# Designing a minibinder for a Clostridium sigma-70 family RNA polymerase sigma factor

Target sequence: MEDALIIKYLKKKKEKGLEMLIEKYGGLITSIVEKRLYNFQSYHDECIDDILLGIWNNIDSFNGKGSFKNWIGTICKYKTIDYKRKYLITKENLDIDEINVIDSKSSIEDIVLKKELKEEVIDILNSLNVKNRELFMKYYFHEESIELISADLDLTTPQIYNRLSKGRKFLKNIFINRNIW

Starting binder: SRRRRRRRRVRAAIRIAIDELREVLRRWRRARRRGGDDDDEEPRLFDALLFVFFRLYYYYQALSALQ

Modelled complex:
């Protein structure tokens, strides 16, 4: 599997590029993380995922001059250093109920946003009744036609449009009123 | 293993969707504040926000089922 093909798919933001990256370089990334974070095994998966995201988000910065493998290694190095710093600070403040502030504002916001985002997503969906939750999943995630949704949920087309309209207004108010997002 | 690879793919998809959610949310809030040079921009961005939001929900559910 050629690095050029992996880079091409990653630059086009194709999911296949991520699959190819993991297939060829997943072992290398894991090995580097295991060596550099050997005392922090519980954080290995998160660090590996952050490295993959870093490659995905920054592939346009790879100019094609020099080794793709070395570029990956550099990302692994910096990410493991960041993880060591985060967890040394956390260890020193074990009596605090909240995650302590880390050196970088963007790093701190990323940690808090990620945790709160998961909880907010689940909370918001739980506030929709079951039938509306199913309707919105069919419409927005599965992208089913109104006709198919009508048959599946036993709703008329006017009922579907009414529920979508009201549900959108409800969700919009949540996004307006919640400052954490 | 296949389960471990599947979990890793789902986690990666979550991270990508989070980045998209943040970008679309920032653009949507900006469009709300500016008012309309383009009357269709804010509603279009809100629909884009919902597409990413429900994709993210699906992936969180899929990750829970794998663990």
């Amino acid at each position: 599997m050629e690095d050029a093909l992996i880079i091409k798919y990653l630059k086009k933001k194709k999911e296949k590029g991520l699959e190819m990256l993991i297939e060829k370089y997943g072992g290398l990334i894991t090995s580097i993380v295991e060596k550099r974070l050997y005392n922090f095994q519980s954080y290995h998966d998160e660090c590996i995922d952050d490295i993959l995201l870093g490659i995905w988000n920054n592939i346009d910065s790879f100019n094609g001059k020099g080794s793709f493998k070395n570029w990956i290694g550099t990302i692994c190095k910096y990410k493991t250093i960041d993880y060591k710093r985060k967890y040394l600070i956390t260890k020193e403040n074990l009596d605090i109920d909240e995650i302590n502030v880390i050196d970088s504002k963007s790093s701190i916001e990323d940690i808090v946003l990620k945790k709160e985002l998961k909880e907010e997503v689940i909370d918001i969906l739980n506030s929709l009744n079951v039938k509306n939750r199913e309707l919105f999943m069919k419409y927005y995630f599965h992208e089913e036609s109104i006709e198919l949704i009508s048959a599946d949920l036993d709703l008329t087309t006017p009922q579907i449009y009414n529920r979508l309209s009201k549900g959108r207004k409800f969700l919009k108010n949540i996004f307006i009123n919640r400052n954490i997002w | 293993s296949r389960r471990r690879r599947r979990r890793r793919r789902v986690r990666a998809a979550i991270r990508i969707a989070i980045d998209e959610l943040r970008e679309v949310l920032r653009r949507w809030r900006r469009a709300r504040r500016r008012g309309g040079d383009d009357d269709d921009e804010e509603p279009r961005l809100f629909d884009a926000l919902l597409f990413v939001f429900f994709r993210l929900y699906y992936y969180y559910q899929a990750l829970s089922a794998l663990q």

Every structure and binding outcome here comes from computation, and nothing has been measured.

## 1. What do R9L in helix 1 and F51Y in helix 2 do?

Prediction: The variant comes out about level with the reference, the best design so far, which for now is the starting binder. Leu9 gives up the arginine's contact with target Glu19, while Tyr51 keeps target Tyr140 but loses Glu143. Neither lost contact appears essential, and neither substitution is kept.

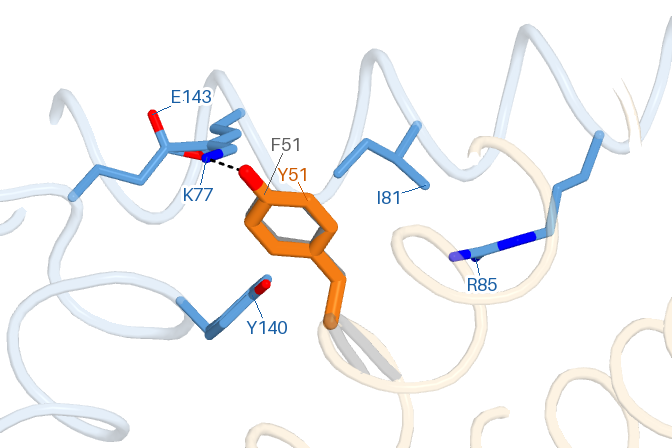
F51Y near target Tyr140 and Glu143, with the old side chain gray, the new one orange and target residues blue. Each close-up shows one of several predicted models, with close polar atoms joined by dashes; the text goes by what most predictions agree on, which may be fewer bonds.

## 2. How does helix 1 respond to R11F, I18Q, L25V and R29W?

Prediction: The calculation disfavors this variant. Phe11 cannot form the arginine's salt bridge to target Asp49, and Trp29 trades hydrogen bonds to the backbone of target Arg178 and Trp181 for packing on Ile176. Gln18 and Val25 keep their partners, but the binder shifts. Losing the polar anchors is a plausible cause.

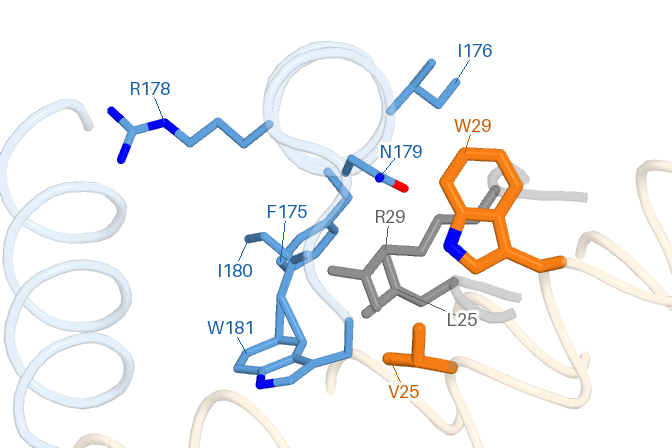
R29W and L25V near target Ile176, Arg178 and Trp181.

## 3. What follows from R11K, I16V, L21V and R29V in helix 1?

Prediction: By the model, the variant is less likely to bind. Lys11 keeps the positive charge, yet in the shifted pose it leaves target Asp49 for Leu113. Val16 loses target Trp56 and Val29 loses the backbone hydrogen bonds, though Val21 still meets target Trp181. Any of these losses could contribute.

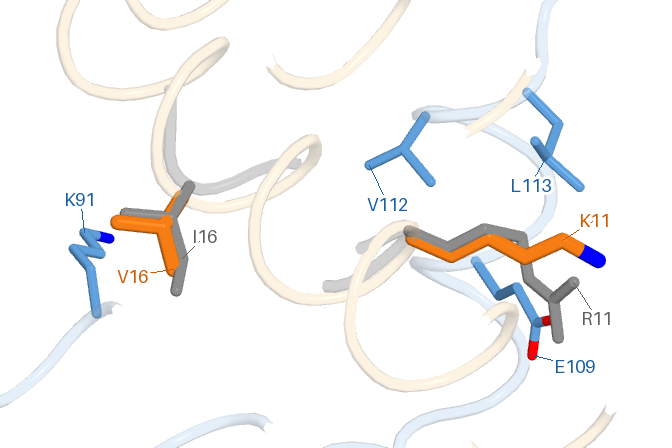
R11K and I16V with target Glu109, Val112 and Leu113.

## 4. What happens with D47L, F53L, F54Y and Y58L in helix 2?

Prediction: The variant falls far behind, with no reliable pose to inspect. In the reference, binder Asp47 forms a salt bridge with target Arg168, and binder Phe53 and Phe54 cover a hydrophobic surface including target Leu125, Met137 and Phe175. Removing the charge, shrinking one ring and adding a hydroxyl to the other may each hurt.

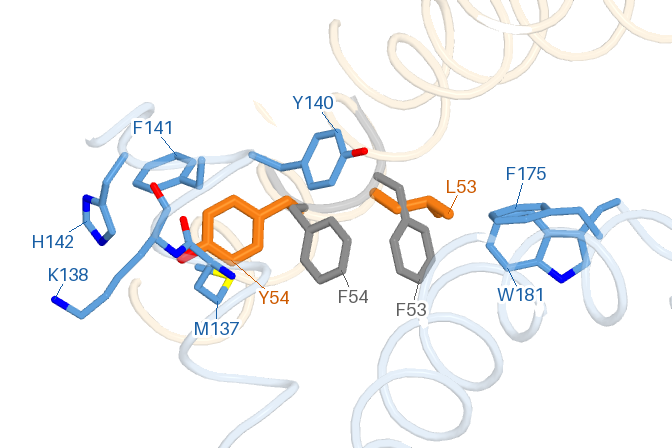
F54Y and F53L near target Met137, Tyr140, Phe175 and Trp181.

## 5. How do F46Y, F51W, Y58L and Y60F fare in helix 2?

Prediction: Binding is predicted to be weaker. Tyr46 adds hydrogen bonds to the backbone of target Arg168 and Lys172 but loses Leu171, and Trp51 bonds to the backbone of target Tyr140. Leu58 and Phe60 keep their partners. The binder shifts and its Phe54 leaves target Tyr140, so the new bonds may come at the expense of fit.

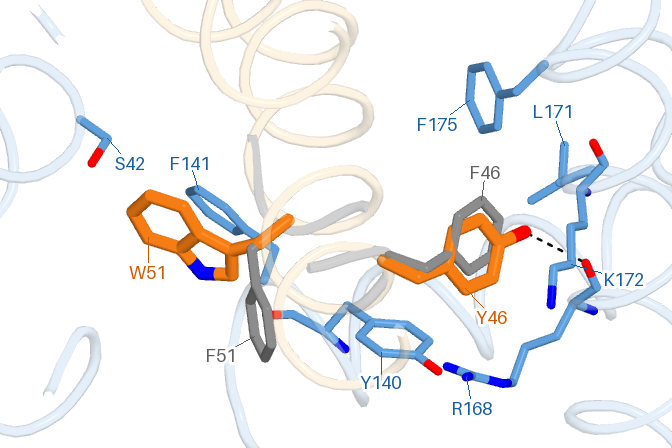
F46Y and F51W near target Tyr140, Arg168 and Lys172.

## 6. What about R32N in helix 1 with D47M, L49F and Y57F in helix 2?

Prediction: This variant is strongly disfavored by the calculation. Met47 rests on target Tyr140 but lacks the aspartate's hydrogen bond to it and the salt bridge to Arg168. Asn32 only grazes target Ile176. Phe49 and Phe57 keep their partners, while binder Phe46 loses target Phe175 as the pose moves. Replacing binder Asp47 is again a suspect, though never tested alone.

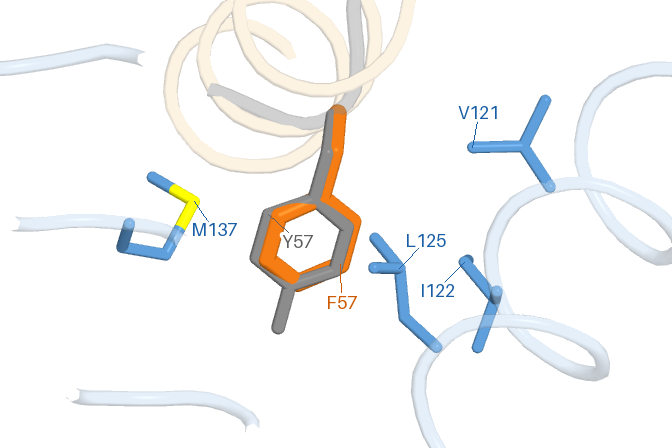
Y57F beside target Val121, Leu125 and Met137.

## 7. What do R29P in helix 1 and F54H in helix 2 bring?

Prediction: The model finds binding much less likely and settles on no dependable pose. Proline tends to break helices, and it cannot make the hydrogen bonds that binder Arg29 offers the target backbone. His54 brings polar atoms to a greasy site lined by target Leu125, Phe136 and Met137. Either could be responsible.

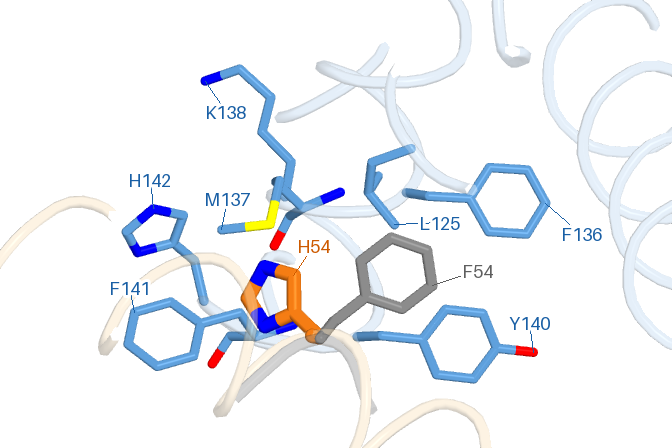
F54H near target Leu125, Phe136, Met137 and Tyr140.

## 8. Where do R11K, D19S, E42D and L50Q lead?

Prediction: The variant comes out far behind, and its placement is uncertain. In the reference, Leu50 of binder helix 2 packs on target Tyr140, Arg168 and Leu171, where a polar amide probably fits poorly. R11K and E42D keep their charges but shorten side chains that form salt bridges with target Asp49 and Lys172. Binder Asp19 had little contact to lose.

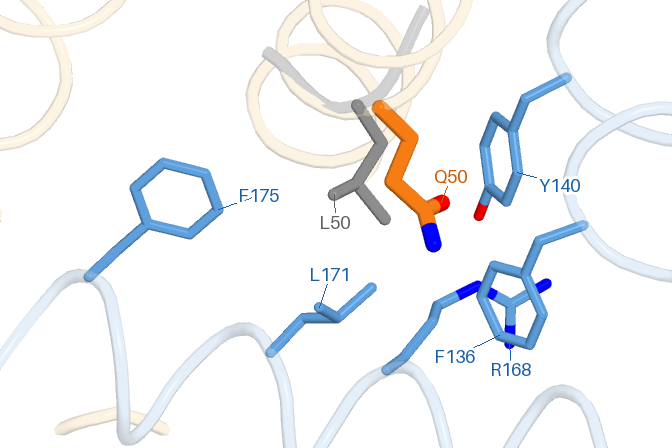
L50Q near target Tyr140, Arg168 and Leu171.

## 9. What results from L21F in helix 1 with F51Y in helix 2?

Prediction: The calculation has no clear preference, so the reference stands. The larger Phe21 reaches target Phe175 as well as Trp181, and Tyr51 moves from target Tyr140 and Glu143 to Phe141. In the shifted pose, binder Phe53 loses target Trp181, so gains and losses may cancel.

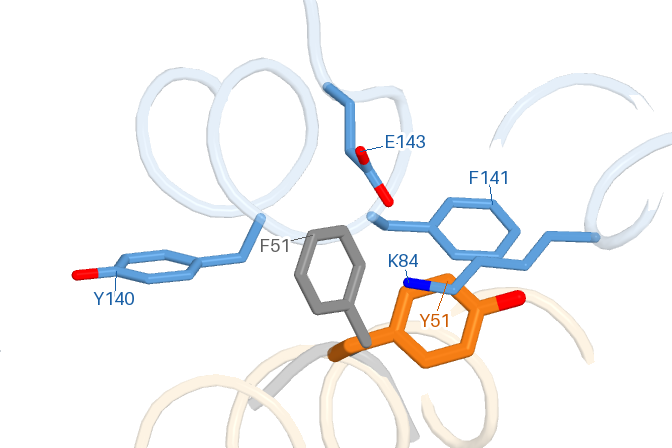
F51Y near target Tyr140, Phe141 and Glu143.

## 10. How do I16L, E42D, F54V and Y57D affect the binder?

Prediction: The variant is predicted to bind far more weakly. Leu16 loses target Trp56, Asp42 loses target Lys172, and the pose shifts. In helix 2, Val54 touches only target Met137 and Phe141. Asp57 gains a salt bridge with target Arg133 but gives up the tyrosine's packing on Val121 and Met137, probably a poor trade on this hydrophobic surface.

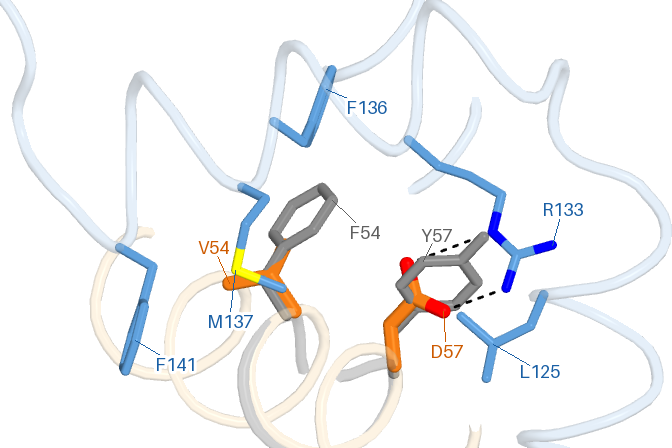
F54V and Y57D near target Leu125, Arg133, Met137 and Phe141.

## 11. What changes with A12V in helix 1 and Y58A in helix 2?

Prediction: The variant comes out ahead and becomes the reference, carrying both substitutions forward. Where alanine hardly reached target Leu18, Val12 packs against Leu18, Asp49 and Leu52. Binder Arg5 and Arg9 also gain contact with target Ile22. Ala58 keeps target Phe141 but loses Met137. Better filling around position 12 is the likelier explanation, although the pair is not separated.

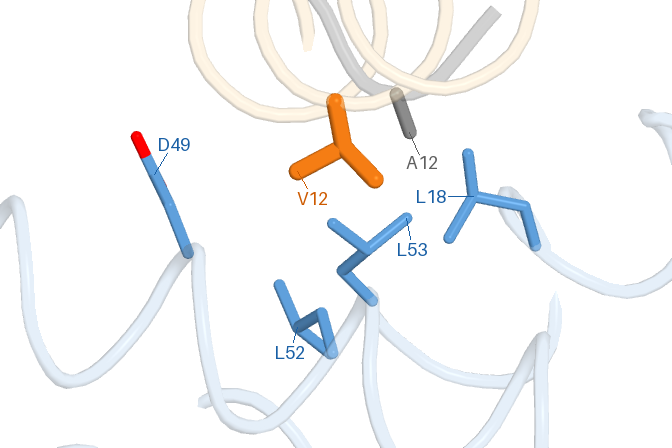
A12V among target Leu18, Asp49, Leu52 and Leu53.

## 12. What do R5H and R8I do at the start of helix 1?

Prediction: The variant ties roughly with the reference and is not kept. His5 retains target Ile22 and adds Gly26. Ile8 still packs on target Ile48 but loses the salt bridges to Asp45 and Asp49. Binder Arg11 picks up target Asp45 and binder Arg4 pairs with target Glu34, which may compensate.

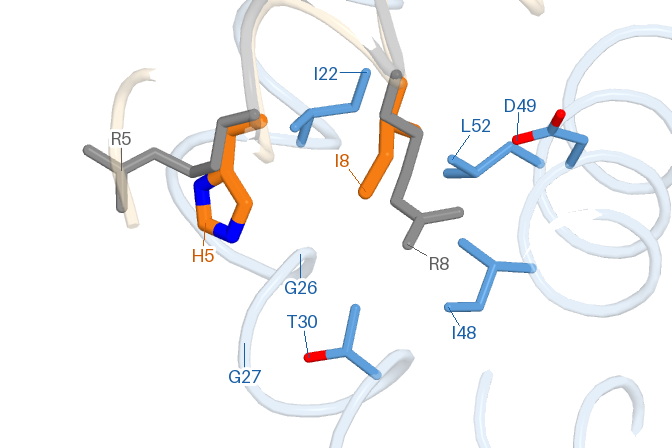
R8I and R5H near target Ile22, Gly26, Ile48 and Asp49.

## 13. How does the binder take R9F in helix 1 and F51P in helix 2?

Prediction: The calculation disfavors the pair. Phe9 keeps target Leu18, Glu19 and Ile22 and adds Glu15. Pro51 touches target Tyr140 but not Glu143, and neighboring binder Leu50 loses target Leu171. Proline lacks the backbone hydrogen a helix needs, so distortion of helix 2 is a reasonable guess.

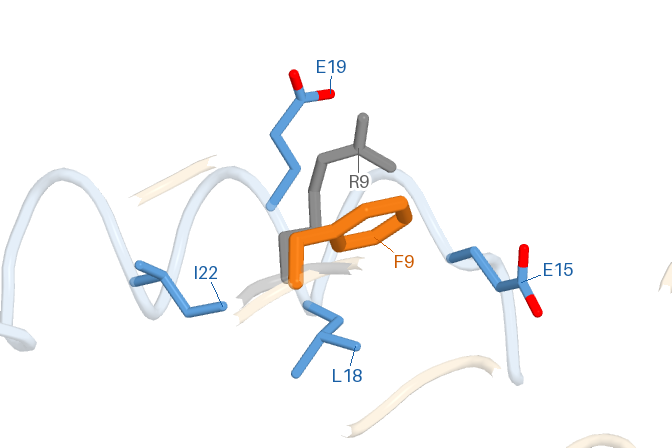
R9F beside target Glu15, Leu18, Glu19 and Ile22.

## 14. What comes of V12M in helix 1 and R55W in helix 2?

Prediction: This variant is less likely to bind, by the model. Met12 meets the same target residues as valine, and Trp55 stays on target Phe141. However, binder Arg9 loses target Leu18, and binder Arg15 and Ile16 lose target Leu53. The longer methionine may prop helix 1 away, though the tryptophan could also matter.

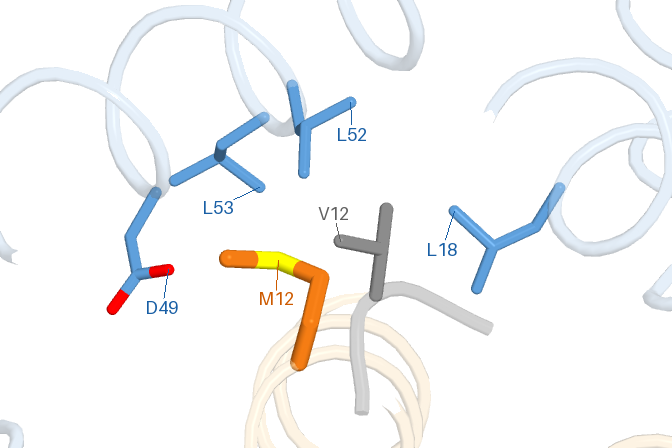
V12M among target Leu18, Asp49, Leu52 and Leu53.

## 15. What is the effect of I16V, R22I, F51L and F54A?

Prediction: Expected binding is about unchanged, and the reference stays. In helix 2, Ala54 loses target Leu125, Leu128 and Leu171 but keeps Phe136, Met137 and Tyr140 and adds Phe141. Binder Leu50 now reaches target Phe136, suggesting that neighbors take up the vacated space. Leu51 drops target Glu143, Val16 drops target Leu53, and position 22 still has no stable partner.

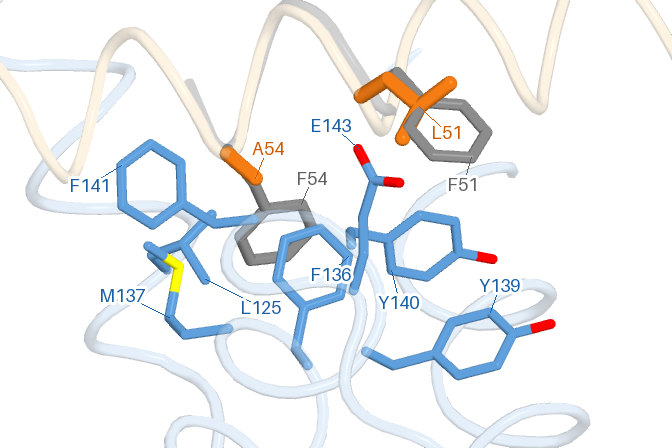
F54A and F51L near target Phe136, Met137, Tyr140 and Phe141.

## 16. What happens when I18E and L21F in helix 1 join F51H and F54A in helix 2?

Prediction: The variant is favored by the calculation, and all four substitutions pass into the new reference. Phe21 extends from target Trp181 to Leu117 and Phe175, while Glu18 stays on Leu117. His51 keeps target Tyr140 and Glu143 and adds a hydrogen bond to the Tyr140 backbone. With Ala54, binder Leu50 again reaches target Phe136. L21F and F54A each appeared in level variants, so the gain may depend on the combination.

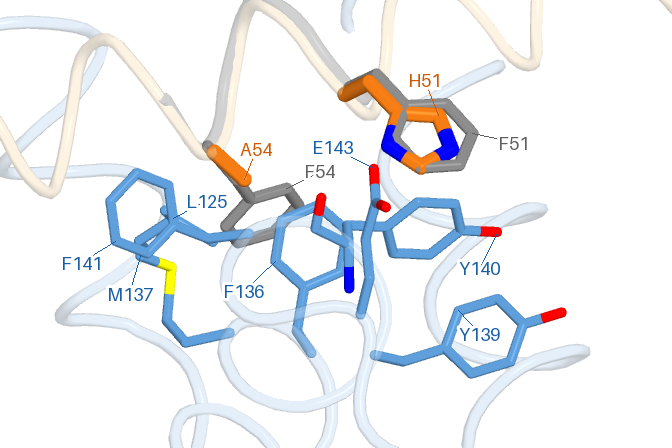
F54A and F51H near target Phe136, Tyr140, Phe141 and Glu143.

## 17. What do R9L in helix 1 and G35H in the loop do?

Prediction: The model rates variant and reference about equally, so neither substitution is kept. Leu9 packs on target Leu18, Glu19 and Ile22 as arginine does, suggesting that the charge matters little here. His35, like glycine, makes no lasting contact with the target.

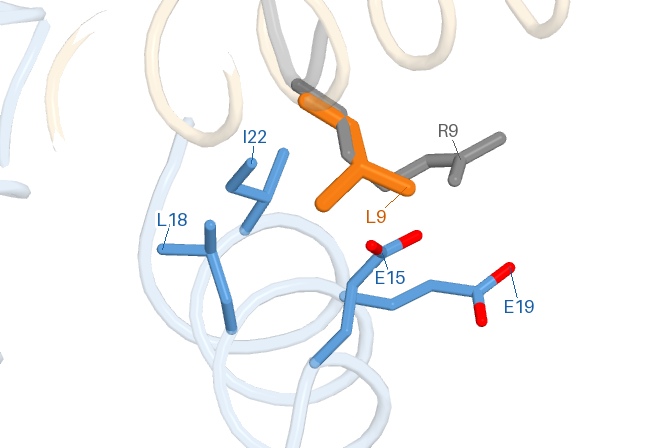
R9L beside target Glu15, Leu18, Glu19 and Ile22.

## What the predictions favor

The best design is variant 16, carrying A12V, I18E, L21F, F51H, F54A and Y58A. It comes out far ahead of the start in the prediction, with a confidently modelled interface.

Final binder: SRRRRRRRRVRVAIRIAEDEFREVLRRWRRARRRGGDDDDEEPRLFDALLHVFARLYAYYQALSALQ

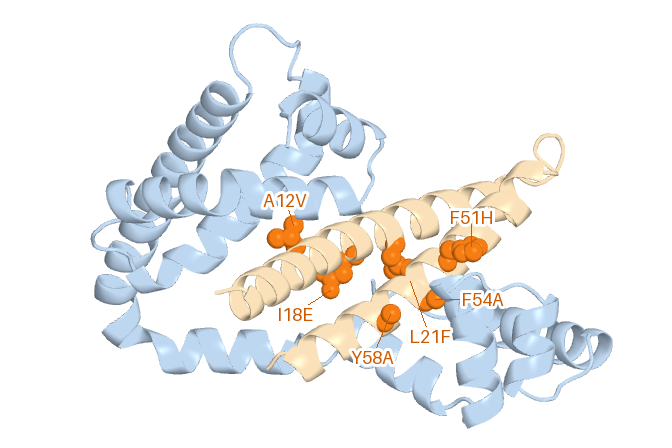
The final complex, with the target pale blue, the binder pale orange and side chains that differ from the start as orange spheres.

Since substitutions always came in groups, preferences at single positions are inferences. On binder helix 1, the predictions favor a compact hydrophobic Val12 against target Leu18 and Leu52, with Arg8, Arg11 and Arg15 facing target Asp45, Asp49 and Asp50. Further along, binder Phe21, Leu25 and Trp28 cover the patch around target Phe175 and Trp181, and binder Arg29 hydrogen-bonds to the nearby backbone.

On binder helix 2, they favor hydrophobic Phe46, Leu50, Phe53 and Tyr57 along the surface running from target Val121 and Leu125 to Leu171 and Phe175. Acidic binder Glu42 and Asp47 pair with target Lys172 and Arg168, and binder His51 bonds to the backbone of target Tyr140. Alanine is enough at binder positions 54 and 58 in this setting.

The predictions argue against proline within either helix, polar replacements at binder positions 50, 54 and 57, methionine at 12, and replacing binder Arg11, Arg29, Glu42 or Asp47, even with a like charge at 11 or 42.